# Changes to a minibinder against a PhnB-like protein

The target was a PhnB-like domain-containing protein from Rhodobacterales.

Target sequence: MPIPYLHFQGHCAEALALYADIFGATDLQLMRYADAPDVDDTLRDPTRIIHGQLTLPDGVLMASDYPPGMTGDPQAAVSIMQVTDTLAEGRRIFAALAAGGAVVQDFGSTSFSRGFGMLRDRYGTHWMISVAAEDPLDATADA

Starting binder: GPRSPADAARIAAARRDIRSIIRVAMELARRSPSDEQERALRDIVFALNYLIFQIATGSPALDPGLTARQLRAFRRFLRRQ

The predicted pose of the binder on its target:
């Protein structure tokens, strides 16, 4: 299973905390530059994260901040796809990530999904939220 | 289990190398590098960040010999810049 490693420019802790809340993480580990062993004192920053990771029911996300004094590129040319079982969960996750960010494609029905949307969140991460195809047995039972 | 004295020594040397390599990378980043250099420096820093975390948490996946080889490669790259 591939693990995304995200690069942030000072907001890694806030971003991972948000994702942990939205996706129901079972564990969140953060190490600040201020607390990291064997880094030079000029890099000890009380808020920047040298490494963070969160454990999700079905995966892991990892991230860090650029150190103080290094200019980083914004995240680009990559999206993380989150698949959900229900429309309601897809709408909830989309809305929560889109808050303070930018919607690229509003969440709605497409030719390939009953719920799909694209966004860039307030920390610069690009997401696609897609509702899984409905189980045919469940669809007929609901009819 | 606990690491051997030889592995502990390799890890201690790796920690010193990491500090030195990060210092050089940050110095180079401040000297207006080309776009390609800047991307390479960022990649090295993020690789070292993850390595620092693995050492600090005692990760069983950490191989001290492979770590030393990787750090030598980073140092060689930085010298050429």

Every structure and outcome here reflects a computational prediction, not a laboratory measurement.

## Round 1: F46I

F46I probably improved binding, as modelled, and entered the parent sequence. In binder helix 2, Phe46 had rested against target His7, Ser64, Asp65 and Tyr66. Isoleucine kept His7 and Tyr66 but traded the others for target Tyr5, suggesting that a smaller, branched hydrophobic group could fit among these rings.

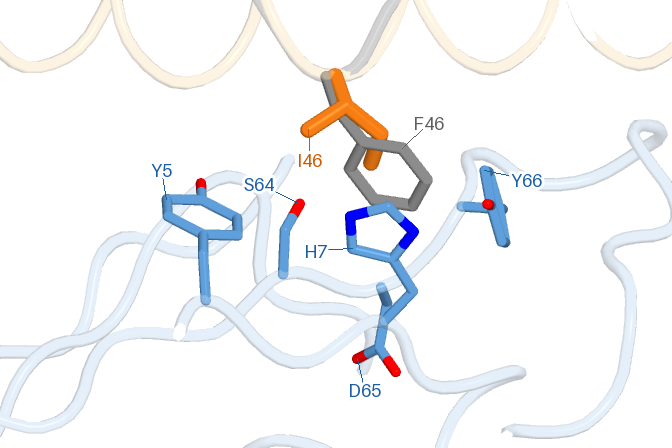
F46I is shown with the old side chain gray, the new one orange, and target Tyr5, His7, Ser64, Asp65 and Tyr66 blue. Throughout, dashed lines are the polar contacts of just the one model drawn; the description keeps to bonds found in a majority of the models.

## Round 2: L41M

In this model, L41M appeared to leave binding about the same, and it was not kept. Leu41 in binder helix 2 had only grazed target Met70, and methionine found no lasting partner. Elsewhere, binder Arg23 gained a salt bridge to target Asp40, while binder Met26 lost target Gly69.

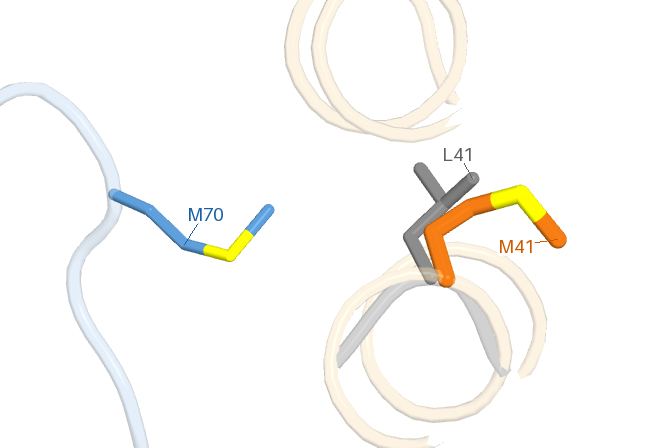
L41M is shown beside target Met70.

## Round 3: R42G and I46M

Predicted affinity went up with R42G and I46M, and both joined the parent sequence. In binder helix 2, Arg42 had touched target Tyr66, Met70 and Gly72, hydrogen-bonded to the Thr71 backbone and formed a salt bridge with Asp73. Glycine merely brushed Tyr66 and Met70. Binder Met46 kept target His7 and Tyr66, exchanging Tyr5 for Ser64 and Asp65. Arginine's contacts were apparently dispensable here, but neither change could be credited alone.

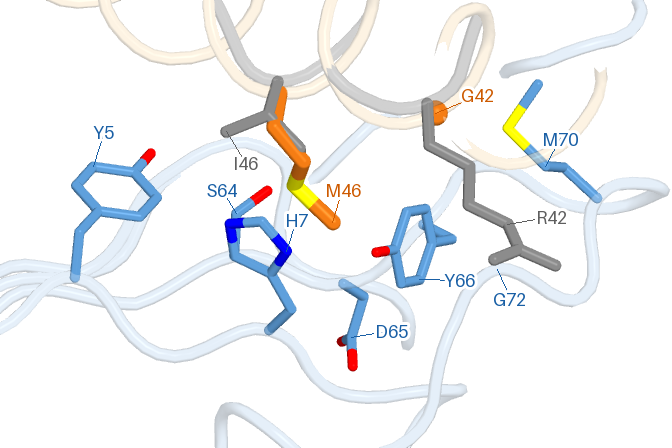
R42G and I46M are shown with target Tyr5, His7, Ser64, Asp65, Tyr66, Met70 and Gly72.

## Round 4: R15A and F53L

R15A with F53L probably impaired binding severely, according to the prediction, and both were discarded. Arg15 in binder helix 1 had formed a salt bridge with target Asp38, while Phe53 in helix 2 had covered target Met31, His51 and Gln53. With the charge and the ring both gone, the binder could not be placed reliably.

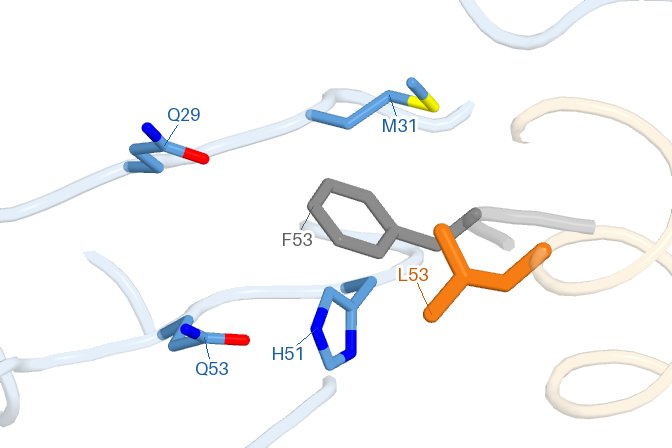
F53L is shown with target Gln29, Met31, His51 and Gln53.

## Round 5: L78V

In this model, L78V appeared to make the design worse at binding, so it was dropped. Neither side chain at this position in binder helix 3 consistently reached the target. Binder Asn49 gained a hydrogen bond to the backbone of target Ile50, but the contacts did not explain the decline.

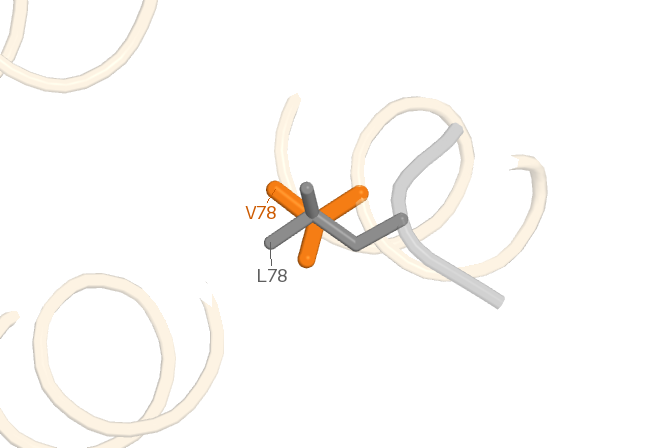
L78V is shown with no target residue close enough to draw.

## Round 6: R39H

Predicted affinity stayed flat with R39H, leaving the parent sequence unchanged. Arg39 in binder helix 2 had leaned on target Asp73. Histidine preserved that contact and added a hydrogen bond, while binder Met46 lost target Asp65. An extra hydrogen bond often yields little because it replaces bonds to water.

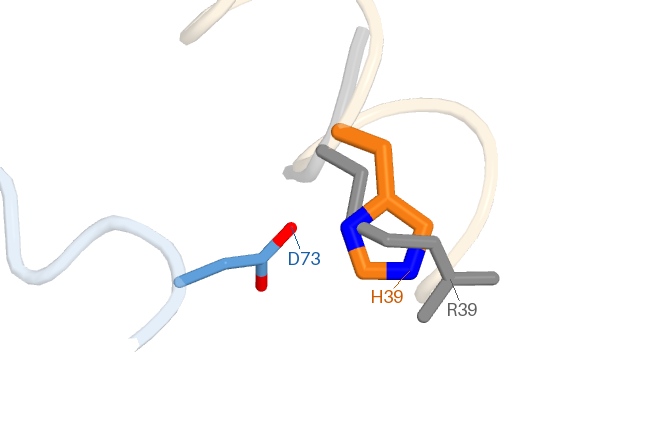
R39H is shown beside target Asp73.

## Round 7: R39K and V45I

R39K with V45I probably impaired binding, as computed, and neither was retained. In binder helix 2, Lys39 made a salt bridge with target Asp73 and a backbone hydrogen bond to target Tyr66. Binder Ile45 added target Leu43 to valine's partners, Pro67 and Met70. Further contacts formed elsewhere, but binder Met26 lost target Pro67 and Gly69. The bulkier isoleucine may have crowded this patch, although the two changes were not separated.

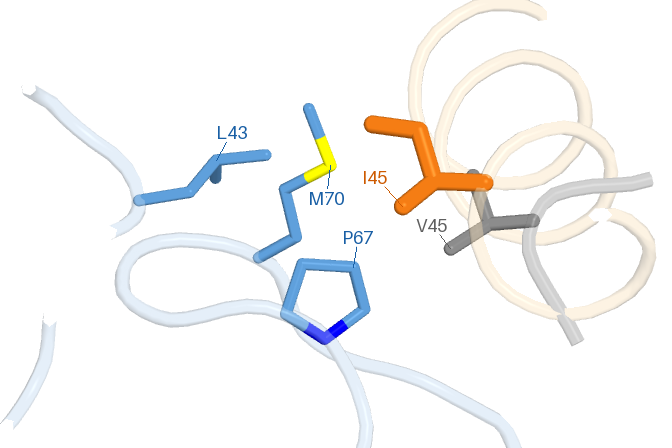
V45I is shown with target Leu43, Pro67 and Met70.

## Round 8: I18R

In this model, I18R appeared to weaken binding, and it was set aside. Ile18 in binder helix 1 had skimmed target Asp38, yet arginine formed no stable contact despite its complementary charge. Binder Arg15 and Arg19 both lost Asp38, while binder Ser20 met target Val39 and Asp40, suggesting an unfavorable shift of the helix.

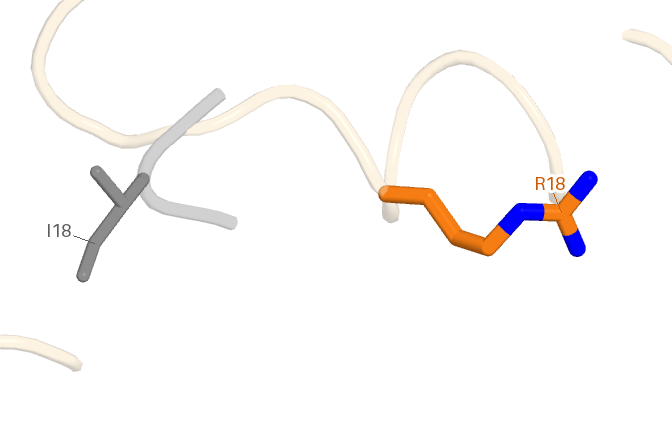
I18R is shown with the old binder laid onto the new pose and no target residue near enough to draw.

## Round 9: R15A

Predicted affinity fell sharply with R15A, so the parent sequence kept arginine. Alanine gave up the packing and salt bridge with target Asp38. Binder Arg19 also left Asp38 for target Ala36 and Leu43, and binder Ile52 lost target Pro37. This single change suggested that the charge pair held binder helix 1 in position.

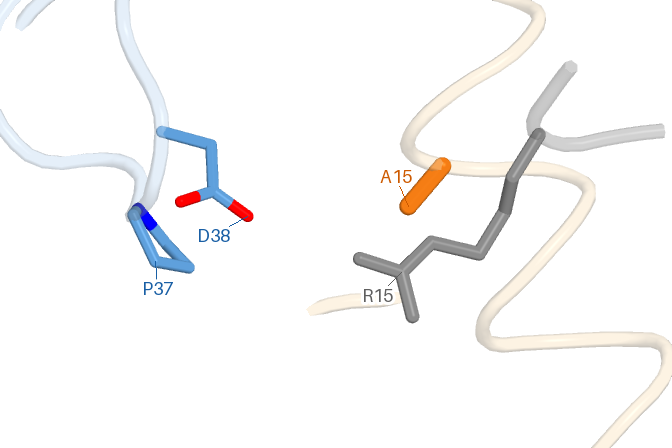
R15A is shown with target Pro37 and Asp38.

## Round 10: R23K and F53D

R23K with F53D probably impaired binding greatly, as modelled, and the pair was rejected. Binder Arg23, in helix 1, had formed a salt bridge with target Asp40, and binder Phe53 had lain across target Met31, His51 and Gln53. No dependable arrangement emerged afterward. Lysine conserved the charge, so putting charged aspartate on a packing surface was the likelier cause, though unproven.

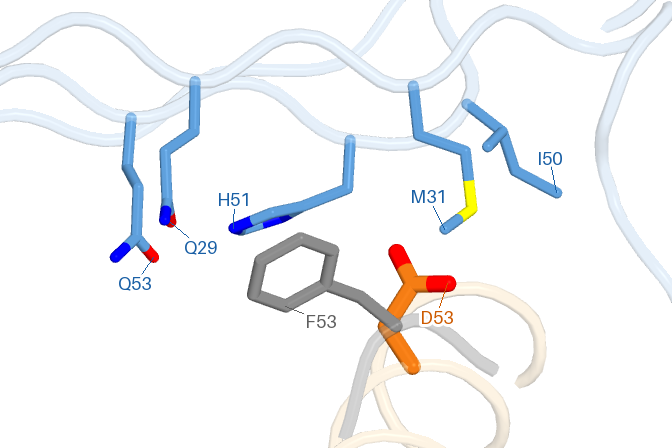
F53D is shown laid onto the earlier design's pose, with target Gln29, Met31, Ile50, His51 and Gln53.

## Round 11: I22Y

In this model, I22Y appeared to make the design better at binding, and it entered the parent sequence. Ile22 in binder helix 1 had scarcely reached target Val39 and Leu43, whereas tyrosine settled against Leu43. The larger side chain plausibly filled a gap, outweighing the contacts lost by binder Met26 with target Gly69 and binder Met46 with target Asp65.

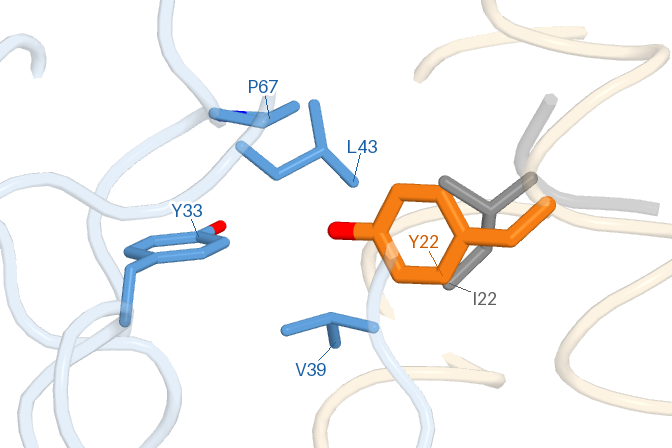
I22Y is shown with target Tyr33, Val39, Leu43 and Pro67.

## Round 12: F53M

Predicted affinity went down with F53M, which was not adopted. Binder Phe53 had spanned target Gln29, Met31, His51 and Gln53, but methionine held only His51. Binder Ala56 also lost target Pro37, though binder Tyr22 gained a hydrogen bond to target Tyr33. A flexible hydrophobic chain apparently covered these strands less well than a flat ring.

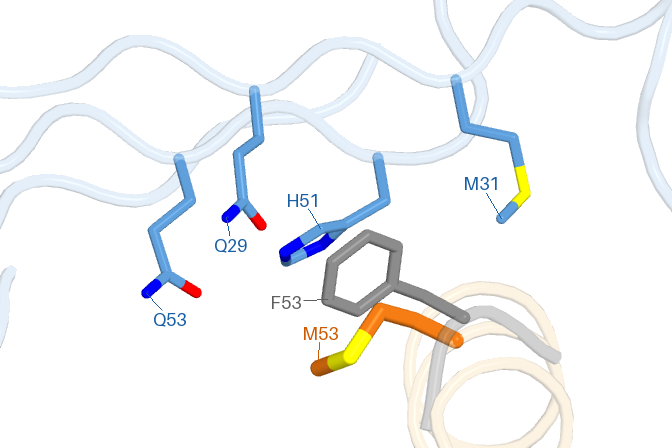
F53M is shown with target Gln29, Met31, His51 and Gln53.

## Round 13: N49M

N49M probably caused a large loss of binding, by this prediction, and was discarded. Asn49 in binder helix 2 had hydrogen-bonded to target Tyr33 and Ser64 while touching Ile50. With methionine, the complex had no trustworthy geometry, perhaps because that side chain could not replace the amide's hydrogen bonds.

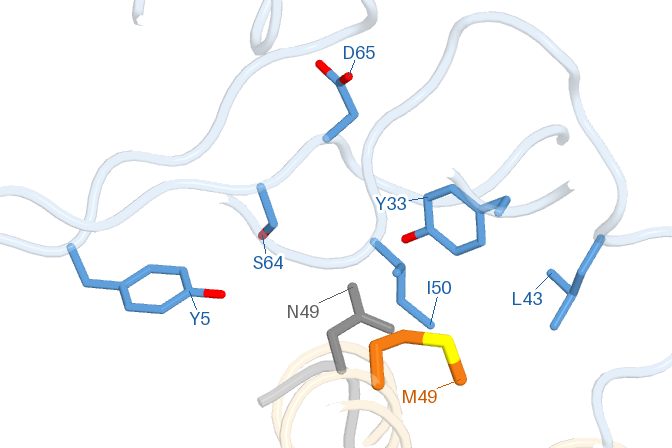
N49M is shown with target Tyr5, Tyr33, Leu43, Ile50, Ser64 and Asp65.

## Round 14: L78V

In this model, L78V appeared to leave the Tyr22-containing parent sequence no better or worse at binding, and it was not kept. Binder position 78 again lacked any persistent target contact. The decline in round 5 may therefore have reflected sequence context or variation between predictions.

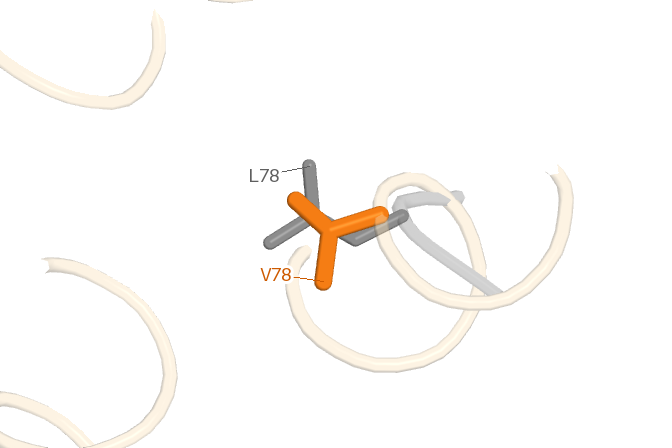
L78V is shown without target residues, none being close enough.

## Round 15: T67V

Predicted affinity held level with T67V, and the parent sequence stood. Neither threonine nor valine in binder helix 3 engaged the target steadily, which may explain why exchanging a hydroxyl for a methyl mattered little.

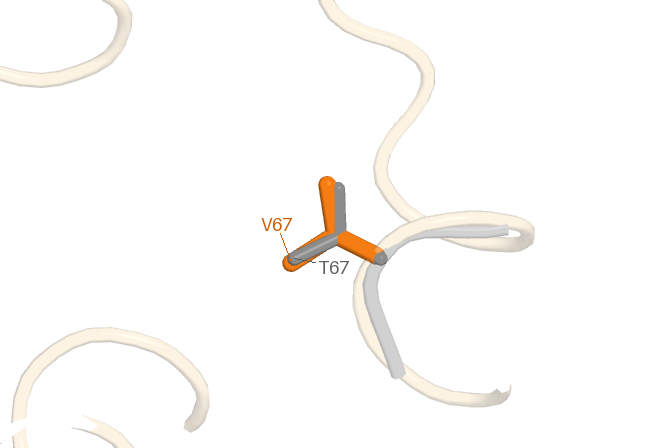
T67V is shown with no target residue near enough to include.

## Round 16: N49I

N49I probably impaired binding severely, as computed, and was rejected. Isoleucine could not supply binder Asn49's hydrogen bonds to target Tyr33 and Ser64, and the binder's placement became uncertain. Both flexible and branched hydrophobic replacements had now fared badly, pointing to a need for polarity.

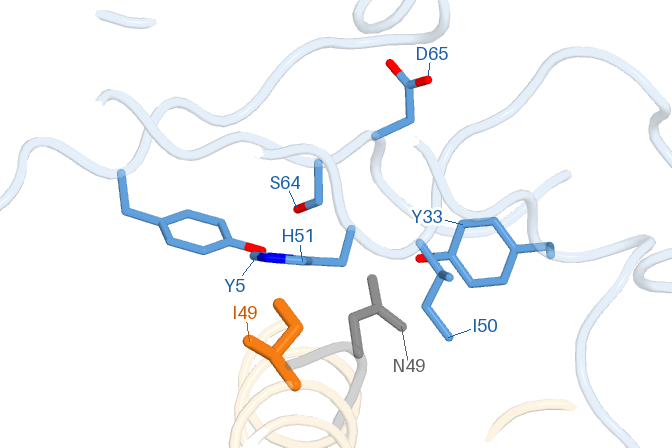
N49I is shown with target Tyr5, Tyr33, Ile50, His51, Ser64 and Asp65.

## Round 17: R30I and L41G

In this model, R30I with L41G appeared to worsen binding, and neither was kept. In binder helix 1, Ile30 brushed target Gly69, where arginine had lacked a regular partner. In helix 2, Gly41 lost leucine's faint contact with target Met70, which also left binder Val45 and met binder Ala29. Glycine may have loosened the helix, but the paired changes left the cause unresolved.

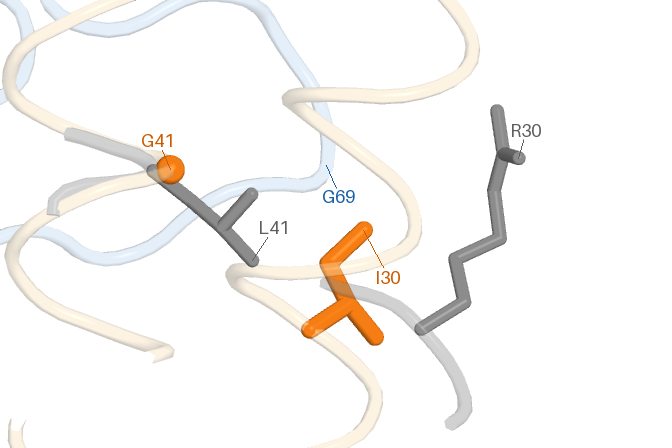
R30I and L41G are shown with target Gly69, the old binder laid onto the new pose.

## The resulting design

The best design came from round 11 and was predicted to bind far better than the start. It carried I22Y, R42G and F46M, the last reached through isoleucine.

Final binder: GPRSPADAARIAAARRDIRSIYRVAMELARRSPSDEQERALGDIVMALNYLIFQIATGSPALDPGLTARQLRAFRRFLRRQ

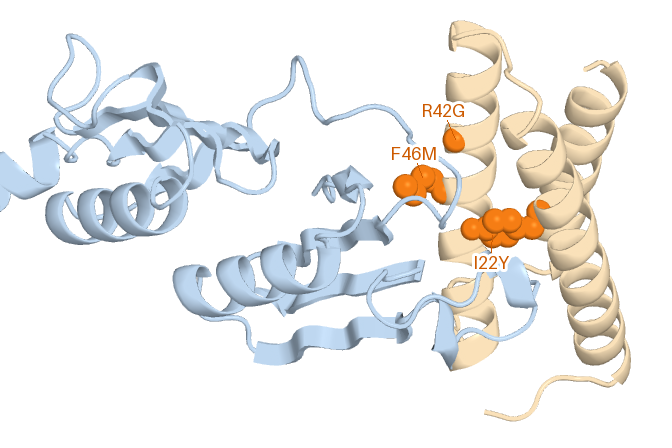
The whole final complex is shown with the target pale blue, the binder pale orange and side chains differing from the start as orange spheres.

## What the predictions favored

The clearest preferences were for a positive binder Arg15 opposite target Asp38, a hydrogen-bonding Asn49 between target Tyr33 and Ser64, and an aromatic Phe53 across target Gln29, Met31, His51 and Gln53. The predictions also favored the larger Tyr22 against target Leu43. At binder position 46, beside target His7 and Tyr66, they preferred a nonaromatic hydrophobic side chain: isoleucine, or better still methionine together with Gly42.

Binder Met26 and Val45 supplied hydrophobic packing against target Pro67 and Met70. Binder Tyr50 covered target Tyr5, His51 and Met62, and binder Ile52 met target Pro37 and Ile50, although none of these binder positions was varied alone.

The predictions argued against trimming binder Arg15 to alanine, making position 49 hydrophobic, removing the ring at 53 or introducing arginine at 18. They also disfavored the pairs R39K with V45I and R30I with L41G, even though both created new contacts.